User: The target is chemotaxis protein CheX from a Deltaproteobacteria bacterium.

Target sequence: MEPMKALRDAISEVLETMCFMCPVPLKEPPMHPDPGEHWTVVELGFGGQQAGSLRIYFPWALAVEMANGLRGETDLIPEPEETQDVLKEVTNMVAGSLLHKLDPEARLSLHLPEVLGEIQDFNPQGALAVELEGHILLARLLWNQGGGQ

Starting minibinder: MSSYEQFWRDILERQAEAMVNKFEKFGVDIADEYRRLLEEEDYEGVARLLERVISNPNLRKYIRANIRVLEGIIEERRKQ

Modelled complex:
């Protein structure tokens, strides 16, 4: 399966089921995908013979909506650490779905998701973009195919 | 248990908490039966229960997402 298709399918699967959202994939990320927005970046690495990593860029406003949706609540302001834990869980589930599609022999293991930090004003080129809940979510997959560099 | 059944079961656990809150919020009196069927791992029974209330527009998207996961678990068990 093509890695970018697998990533798109994994993101849609998790967001539709776990988060009760309706993601719409975009052909390309917008050049300025929410100017002034603060983005939380979560990374999860793949170990084993063919290494790689998944990074997901969550606008903070979307992250709060995800945390509230998972709790079945609305109109609350979750603690920042609780929201970050939700983002780690979402990232872990996306990675699990992704590897089920790309690594059917289960040769790779998932590392624990880590919050890399919060950023503004980054270059979205080359990232997978989906629109959901009026926000843009971005993802990057580094997939090291064997045999080369 | 297959690794992908565990994937679906992890999602189901998160869904179950949210679903009960939605049933209570919208006054749909099935939360106790829903929990009981889940504890019994009667996933076909949970799906049938959810279908009884899927016409409620406030619940429809949550129910469809929940049924999709239940069907995923059932399918993975069939491959075993």
């Amino acid at each position: 399966m093509e890695p970018m298709k697998a990533l798109r399918d994994a993101i849609s699967e998790v967001l539709e089921t776990m988060c009760f959202m309706c993601p719409v994939p975009l052909k390309e990320p917008p050049m300025h995908p929410d100017p002034g927005e603060h983005w939380t970046v979560v990374e999860l690495g793949f170990g084993g013979q063919q290494a790689g990593s998944l990074r997901i860029y969550f606008p903070w406003a979307l992250a709060v909506e995800m945390a509230n949706g998972l709790r079945g609540e609305t109109d609350l302001i979750p603690e920042p650490e609780e929201t970050q834990d939700v983002l780690k869980e979402v990232t872990n589930m996306v990675a699990g779905s992704l590897l089920h599609k790309l690594d059917p022999e289960a040769r790779l293991s998932l590392h624990l998701p880590e919050v890399l930090g919060e950023i503004q004003d980054f270059n979205p080129q080359g990232a997978l973009a989906v629109e959901l809940e009026g926000h843009i979510l971005l993802a990057r997959l580094l997939w090291n195919q064997g045999g080369g560099q | 248990m297959s690794s992908y059944e565990q994937f679906w079961r992890d999602i189901l656990e998160r869904q179950a908490e949210a679903m009960v809150n939605k049933f209570e919020k919208f006054g749909v009196d099935i939360a106790d039966e829903y929990r009981r069927l889940l504890e019994e791992e009667d996933y076909e029974g949970v799906a049938r229960l959810l279908e009884r209330v899927i016409s409620n527009p406030n619940l429809r998207k949550y129910i469809r997402a929940n049924i999709r996961v239940l069907e995923g678990i059932i399918e993975e068990r069939r491959k075993q």

Reply: Every structure here, and every gain, loss or tie in binding, is a computational estimate.

User: In the binder's first helix, Phe7 contacts target Glu13, Val14, Met93 and Ser97, Trp8 touches target Glu13, and Asn21 hydrogen-bonds to the target's Arg71 backbone. What's F7A+W8Y+N21Y likely to do to binding?

Reply: Likely diminish it greatly. No reliable bound structure emerges. Losing the Phe7 ring may matter, but the three mutations aren't separated.

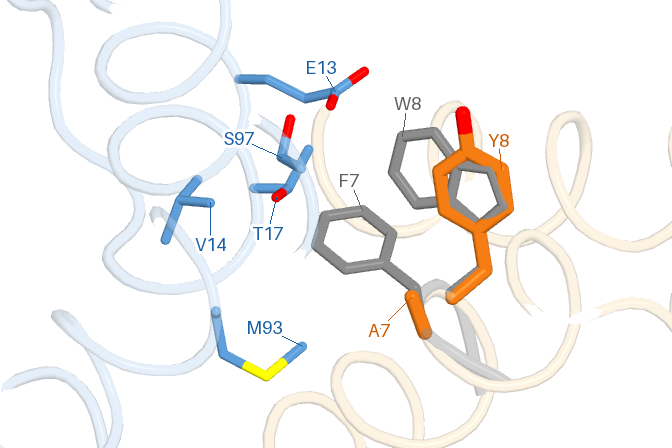
F7A and W8Y laid onto the earlier pose near target Glu13, Val14, Thr17, Met93 and Ser97, with old side chains gray, new ones orange and target residues blue. In every panel, a dashed line is a polar contact in that particular model; the text goes by what most predictions agree on, which may be fewer bonds.

User: How would binding shift with F7T alone, replacing that same ring?

Reply: It would probably weaken sharply, again without a dependable pose. Threonine is presumably too small and polar to cover target Val14 and Met93.

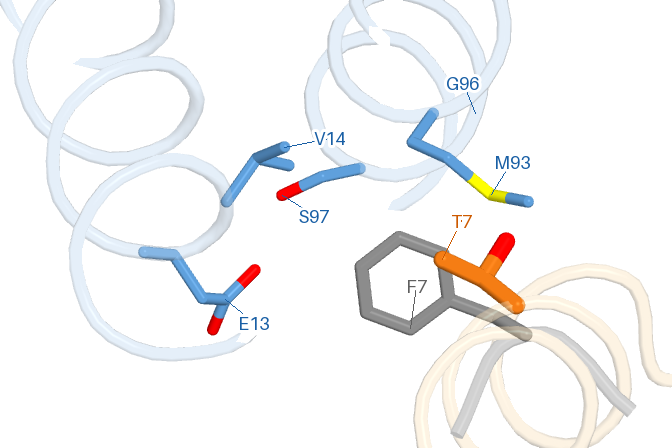
F7T beside target Glu13, Val14, Met93 and Ser97.

User: Binder Arg14, in the first helix, forms a salt bridge with target Glu89. Statement: R14F would impair recognition. True?

Reply: Not true; predicted recognition improves, and this becomes the parent sequence for further mutations. Phe14 lies against target Met18, Glu89 and Met93. An uncharged side chain may suit those methionines better.

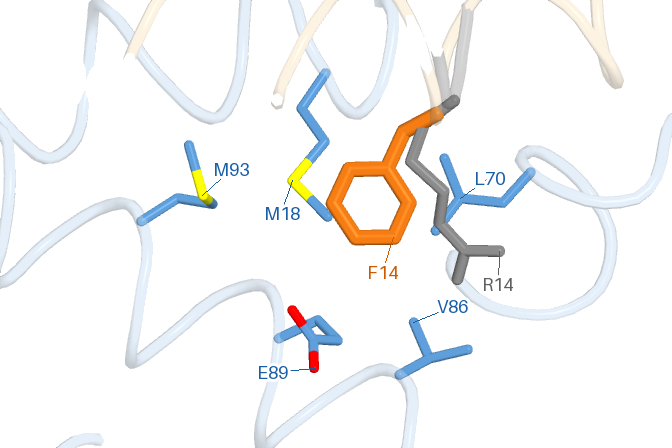
R14F with target Met18, Glu89 and Met93.

User: Binder Glu17 has no stable contact, while Tyr62, in the fourth helix, rests on target Phe20. Is E17S+Y62Q worth pursuing?

Reply: No, predicted binding is much worse, with no trustworthy pose. Target Phe20 may need a less polar partner, though serine could also destabilize the binder's first helix.

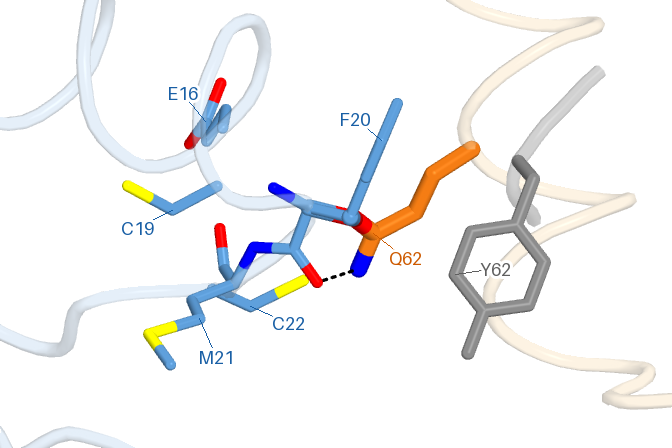
Y62Q near target Phe20 and Met21.

User: Binder Asp10 touches target Met93; binder Phe26 has no lasting contact. Is D10R+F26Q a stronger binder than the parent sequence?

Reply: Yes, it is predicted stronger, and both mutations carry forward. Arg10 keeps the Met93 contact and pairs with target Glu89, while binder Lys25 gains a salt bridge to target Glu73. Reversing a negative charge near Glu89 plausibly helps, although Gln26, still making no steady contact, may contribute.

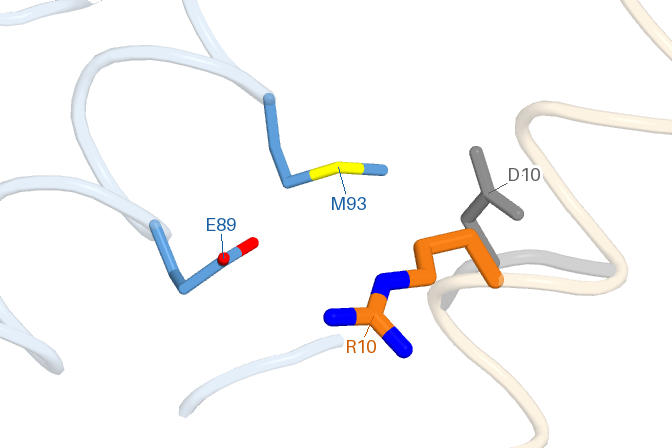
D10R beside target Glu89 and Met93.

User: Binder Ser3, Val46 and Ile67, in the first, third and fourth helices, make no steady target contacts. What's S3W+V46L+I67R likely to do?

Reply: Likely enhance binding, so all three join the parent sequence. Trp3 lies across target Gly96, Ser97 and His100, where glycine's lack of a side chain may leave room for a flat ring. Leu46 and Arg67 gain no contacts, but indirect contributions remain possible.

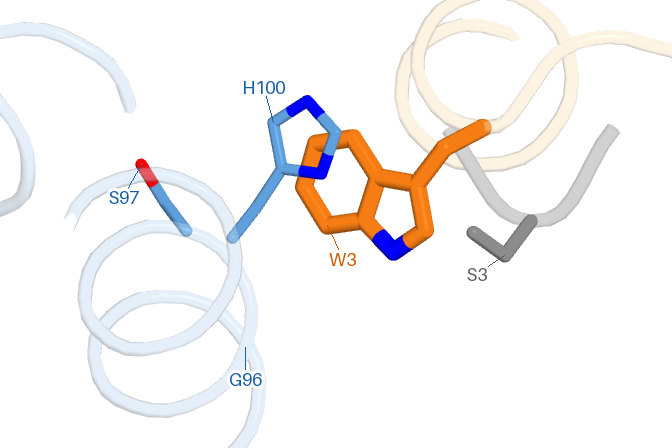
S3W with target Gly96, Ser97 and His100.

User: Binder Tyr4 hydrogen-bonds to target Glu13 and Lys101, Phe14 touches target Met18, Glu89 and Met93, and Ala18 meets target Phe20 and Leu70. How would binding shift with Y4F+F14L+A18M?

Reply: It would likely weaken greatly. Phe4 lacks the hydroxyl for those bonds and retains only target His100, while Leu14 loses target Met93. The binder's new Met18 keeps alanine's partners but may crowd them. Any of these could matter.

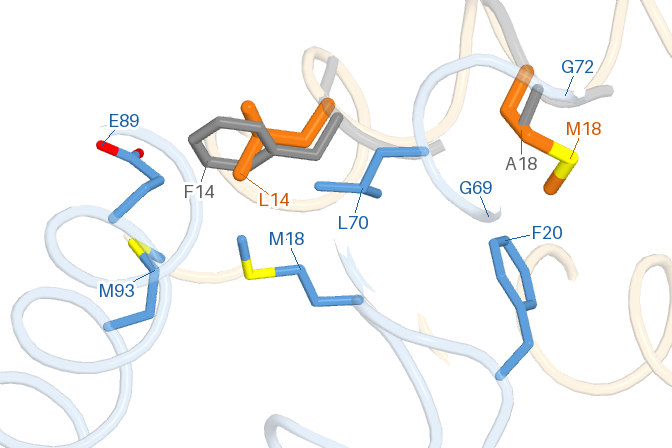
A18M and F14L among target Met18, Phe20, Leu70, Glu89 and Met93.

User: Binder Trp3 covers target Gly96, Ser97 and His100, Ala18 meets target Phe20 and Leu70, and Lys22 touches target Gly72. Statement: W3Q+A18V+K22L would impair recognition. True?

Reply: True, predicted recognition suffers. Gln3 merely grazes target Ala106, Leu22 has no stable partner, and Val18 keeps alanine's contacts. The lost tryptophan surface is one possible cause.

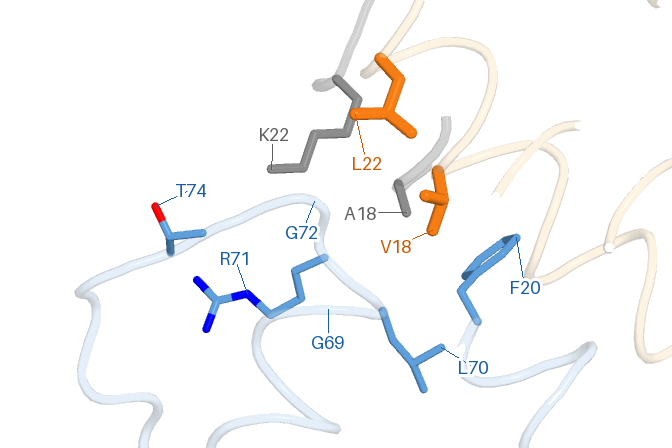
A18V and K22L near target Phe20, Leu70 and Gly72.

User: Is A18L alone worth pursuing, at that contact with target Phe20 and Leu70?

Reply: No, it is expected to bind far worse. Leu18 loses target Leu70, and binder Phe14, Met19 and Lys25 also lose contacts. The space probably fits only a small side chain.

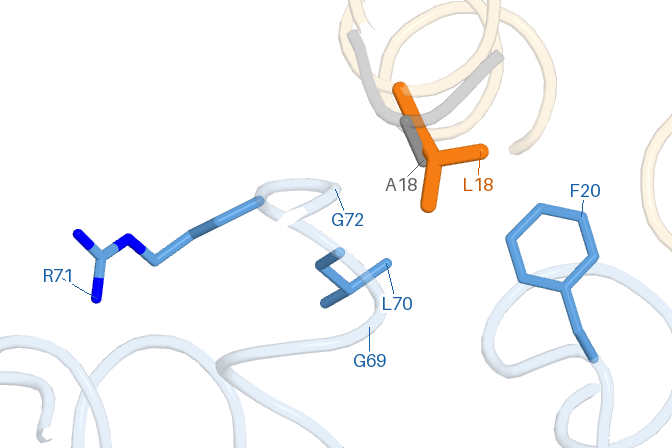
A18L beside target Phe20, Leu70 and Gly72.

User: Binder Phe7 sits against target Glu13, Val14, Met93 and Ser97, Glu17 now touches target Arg71, and Met19 touches target Phe20. Is F7A+E17R+M19E stronger than the parent sequence?

Reply: No, it is predicted much weaker, with no credible pose. Removing the ring, putting a positive charge by target Arg71 and putting an acid by target Phe20 could each hurt.

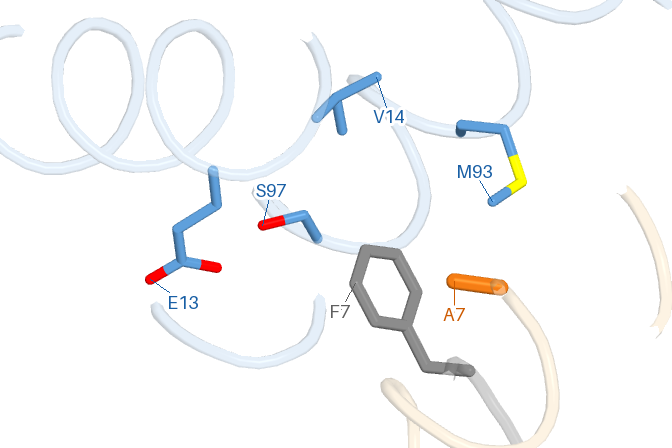
F7A with target Glu13, Val14, Met93 and Ser97.

User: Binder Lys22 rests on Gly72 in a target loop. What's K22R likely to do to binding?

Reply: Likely nothing, so lysine stays. Arg22 makes the same contact, as might be expected of another long, flexible side chain.

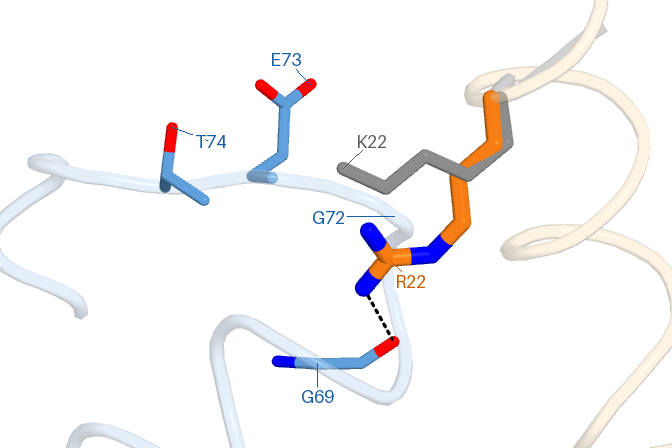
K22R near target Gly72 and Glu73.

User: Binder Trp3 covers target Gly96, Ser97 and His100, Phe7 covers target Val14 and Met93, and Tyr62 meets target Phe20. How would binding shift with W3I+F7D+Y62H?

Reply: It would probably weaken severely. The binder moves, with Ile3 only brushing target His100 and Asp7 hardly reaching target Gly96; His62 keeps target Phe20. Aspartate seems ill-suited to a greasy patch beside target Glu13, though it isn't tested alone.

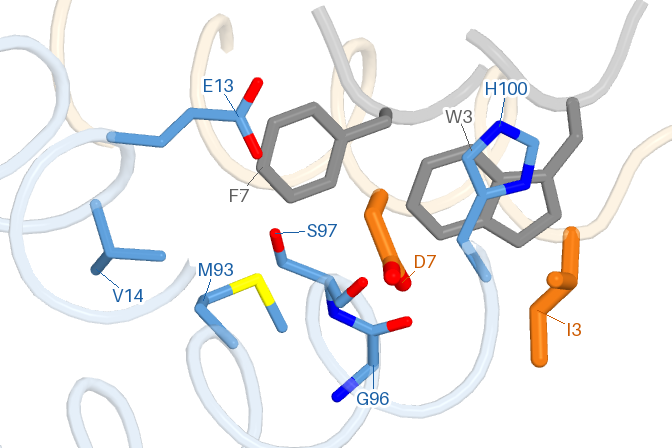
F7D and W3I near target Glu13, Met93, Gly96 and His100.

User: Binder Trp3 has those same partners, Phe14 touches target Met18, Glu89 and Met93, and Lys61 skims target Phe20. Statement: W3F+F14Y+K61F would impair recognition. True?

Reply: True, according to the prediction. Phe61 settles against target Phe20, but Phe3 loses target Ser97, Tyr14 trades target Met93 for Leu70, and binder Lys25 loses its bonds to target Gly72 and Glu73. The added aromatic contact apparently can't compensate.

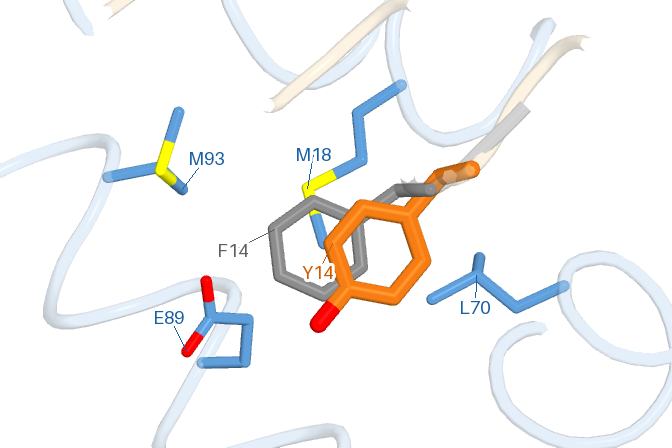
F14Y among target Met18, Leu70, Glu89 and Met93.

User: Binder Ile11, in the first helix, nestles against target Thr17, Met18 and Met93. Is I11R worth pursuing?

Reply: No, computed binding is far worse. Arg11 forms a salt bridge with target Glu13 and a hydrogen bond with target Thr17, but loses target Met18, while binder Trp3 slips off target Ser97 and His100. The new polar bonds probably can't replace a snug hydrophobic fit.

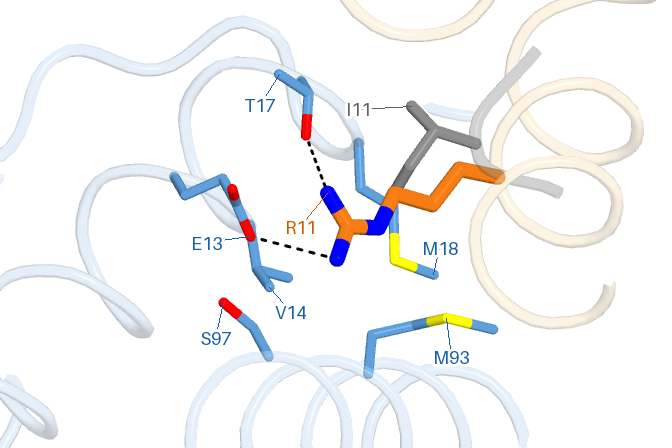
I11R with target Glu13, Thr17, Met18 and Met93.

User: Binder Phe7 contacts target Glu13, Val14, Met93 and Ser97, and Lys22 contacts target Gly72. Is F7M+K22S stronger than the parent sequence?

Reply: No, it is predicted much weaker. Met7 keeps only target Met93 and Ser97, and Ser22 has no steady contact. Hydrophobicity alone may be insufficient at position 7, although serine could share the blame.

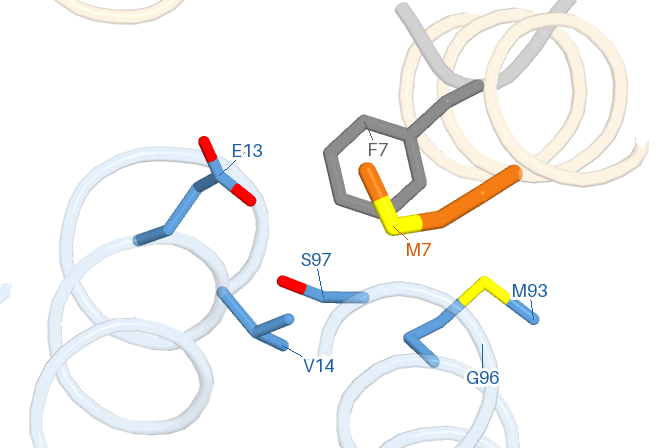
F7M beside target Glu13, Val14, Met93 and Ser97.

User: Binder Phe14 lies against target Met18, Glu89 and Met93. What's F14A likely to do to binding?

Reply: Likely nothing, and Phe14 stays. Ala14 touches only target Met18, so the ring appears dispensable here. The earlier R14F gain may owe more to removing arginine, though the surrounding binder has since changed.

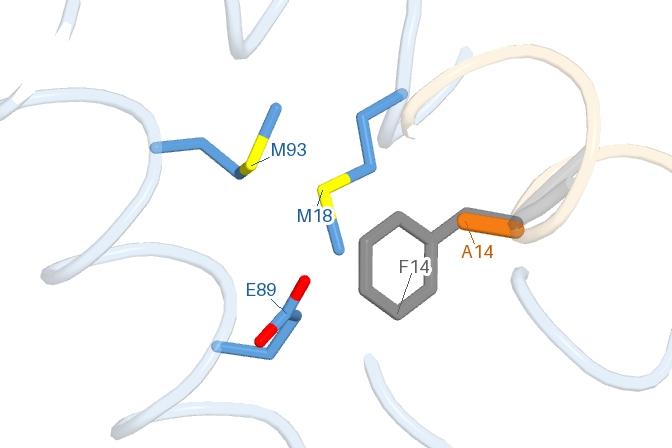
F14A with target Met18, Glu89 and Met93.

User: Binder Phe7 fills its site by target Val14 and Met93, while Gln15 hydrogen-bonds to the target's Thr17 backbone and touches its Phe20. How would binding shift with F7Y+Q15N?

Reply: It would likely weaken greatly. Both positions keep their contacts, and Tyr7 adds a hydrogen bond to target Glu13. Binder Tyr4 loses its bond to target Lys101, but the contacts don't explain so large a drop.

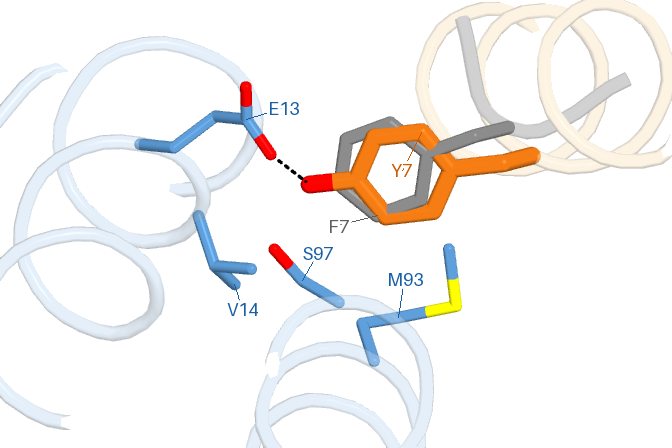
F7Y near target Glu13, Val14, Met93 and Ser97.

User: Binder Phe14 touches target Met18, Glu89 and Met93, and Lys22 touches target Gly72. Statement: F14A+K22M would impair recognition. True?

Reply: Not true; predicted recognition stays steady, and the parent sequence stands. Ala14 retains target Met18 and Met22 retains target Gly72, suggesting that position 22 needs no positive charge.

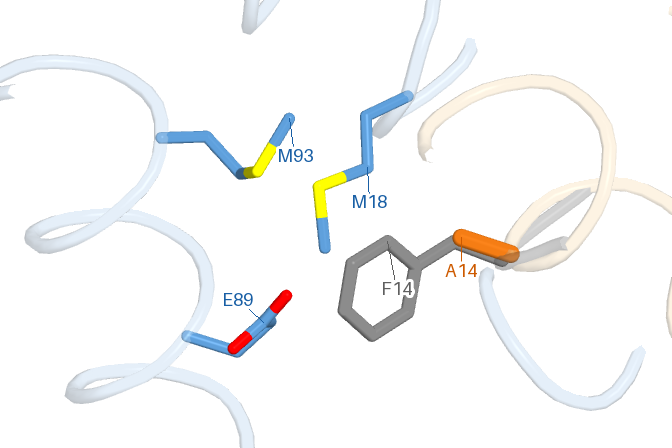
F14A beside target Met18, Glu89 and Met93.

User: In the binder's fourth helix, Tyr62 meets target Phe20, while Arg68 pairs with target Glu16 and touches target Thr17. Is Y62V+R68T worth pursuing?

Reply: No, it is expected to bind worse. Val62 and Thr68 still touch target Phe20 and Thr17 respectively, but the salt bridge disappears. That loss, the smaller side chain at 62, or both may be responsible.

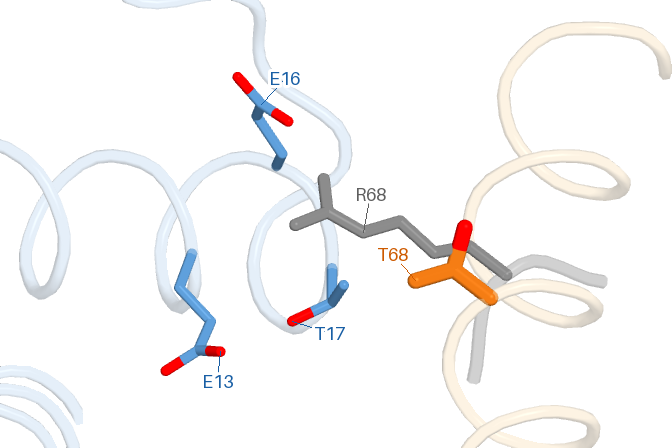
R68T near target Glu13, Glu16 and Thr17.

User: Which design is best overall, and what does this target want?

Reply: The best carries S3W+D10R+R14F+F26Q+V46L+I67R. It is predicted to bind far better than the start, with a confidently modelled interface.

Final sequence: MSWYEQFWRRILEFQAEAMVNKFEKQGVDIADEYRRLLEEEDYEGLARLLERVISNPNLRKYIRANRRVLEGIIEERRKQ

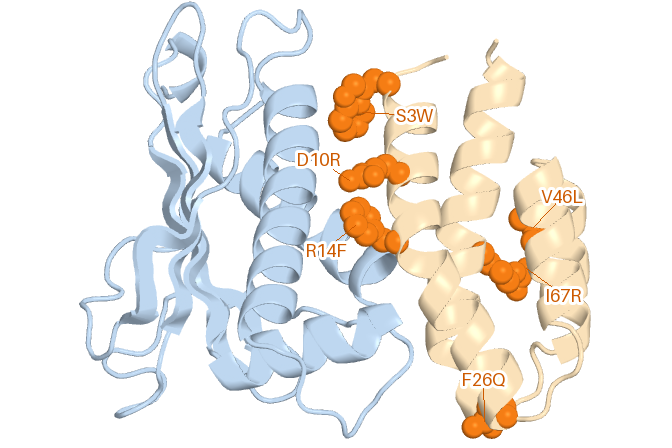
The final complex, with the target pale blue, the binder pale orange and side chains that differ from the start as orange spheres.

The predictions favor a hydrophobic core on the binder's first helix: phenylalanine at 7 against target Val14 and Met93, isoleucine at 11 against target Met18 and Met93, and a small alanine at 18 beside target Phe20 and Leu70. Single mutations support each.

Evidence from combined mutations also favors binder Trp3 over target Gly96 and His100, Tyr4 bonding to target Glu13 and Lys101, Tyr62 against target Phe20, and Arg10 and Arg68 opposite target Glu89 and Glu16. Binder position 14 accepts phenylalanine or alanine, and 22 accepts the long side chains of lysine, arginine or methionine.

The predictions argue against shrinking binder Phe7, enlarging Ala18, or putting charge into the hydrophobic core, even when it brings a new salt bridge.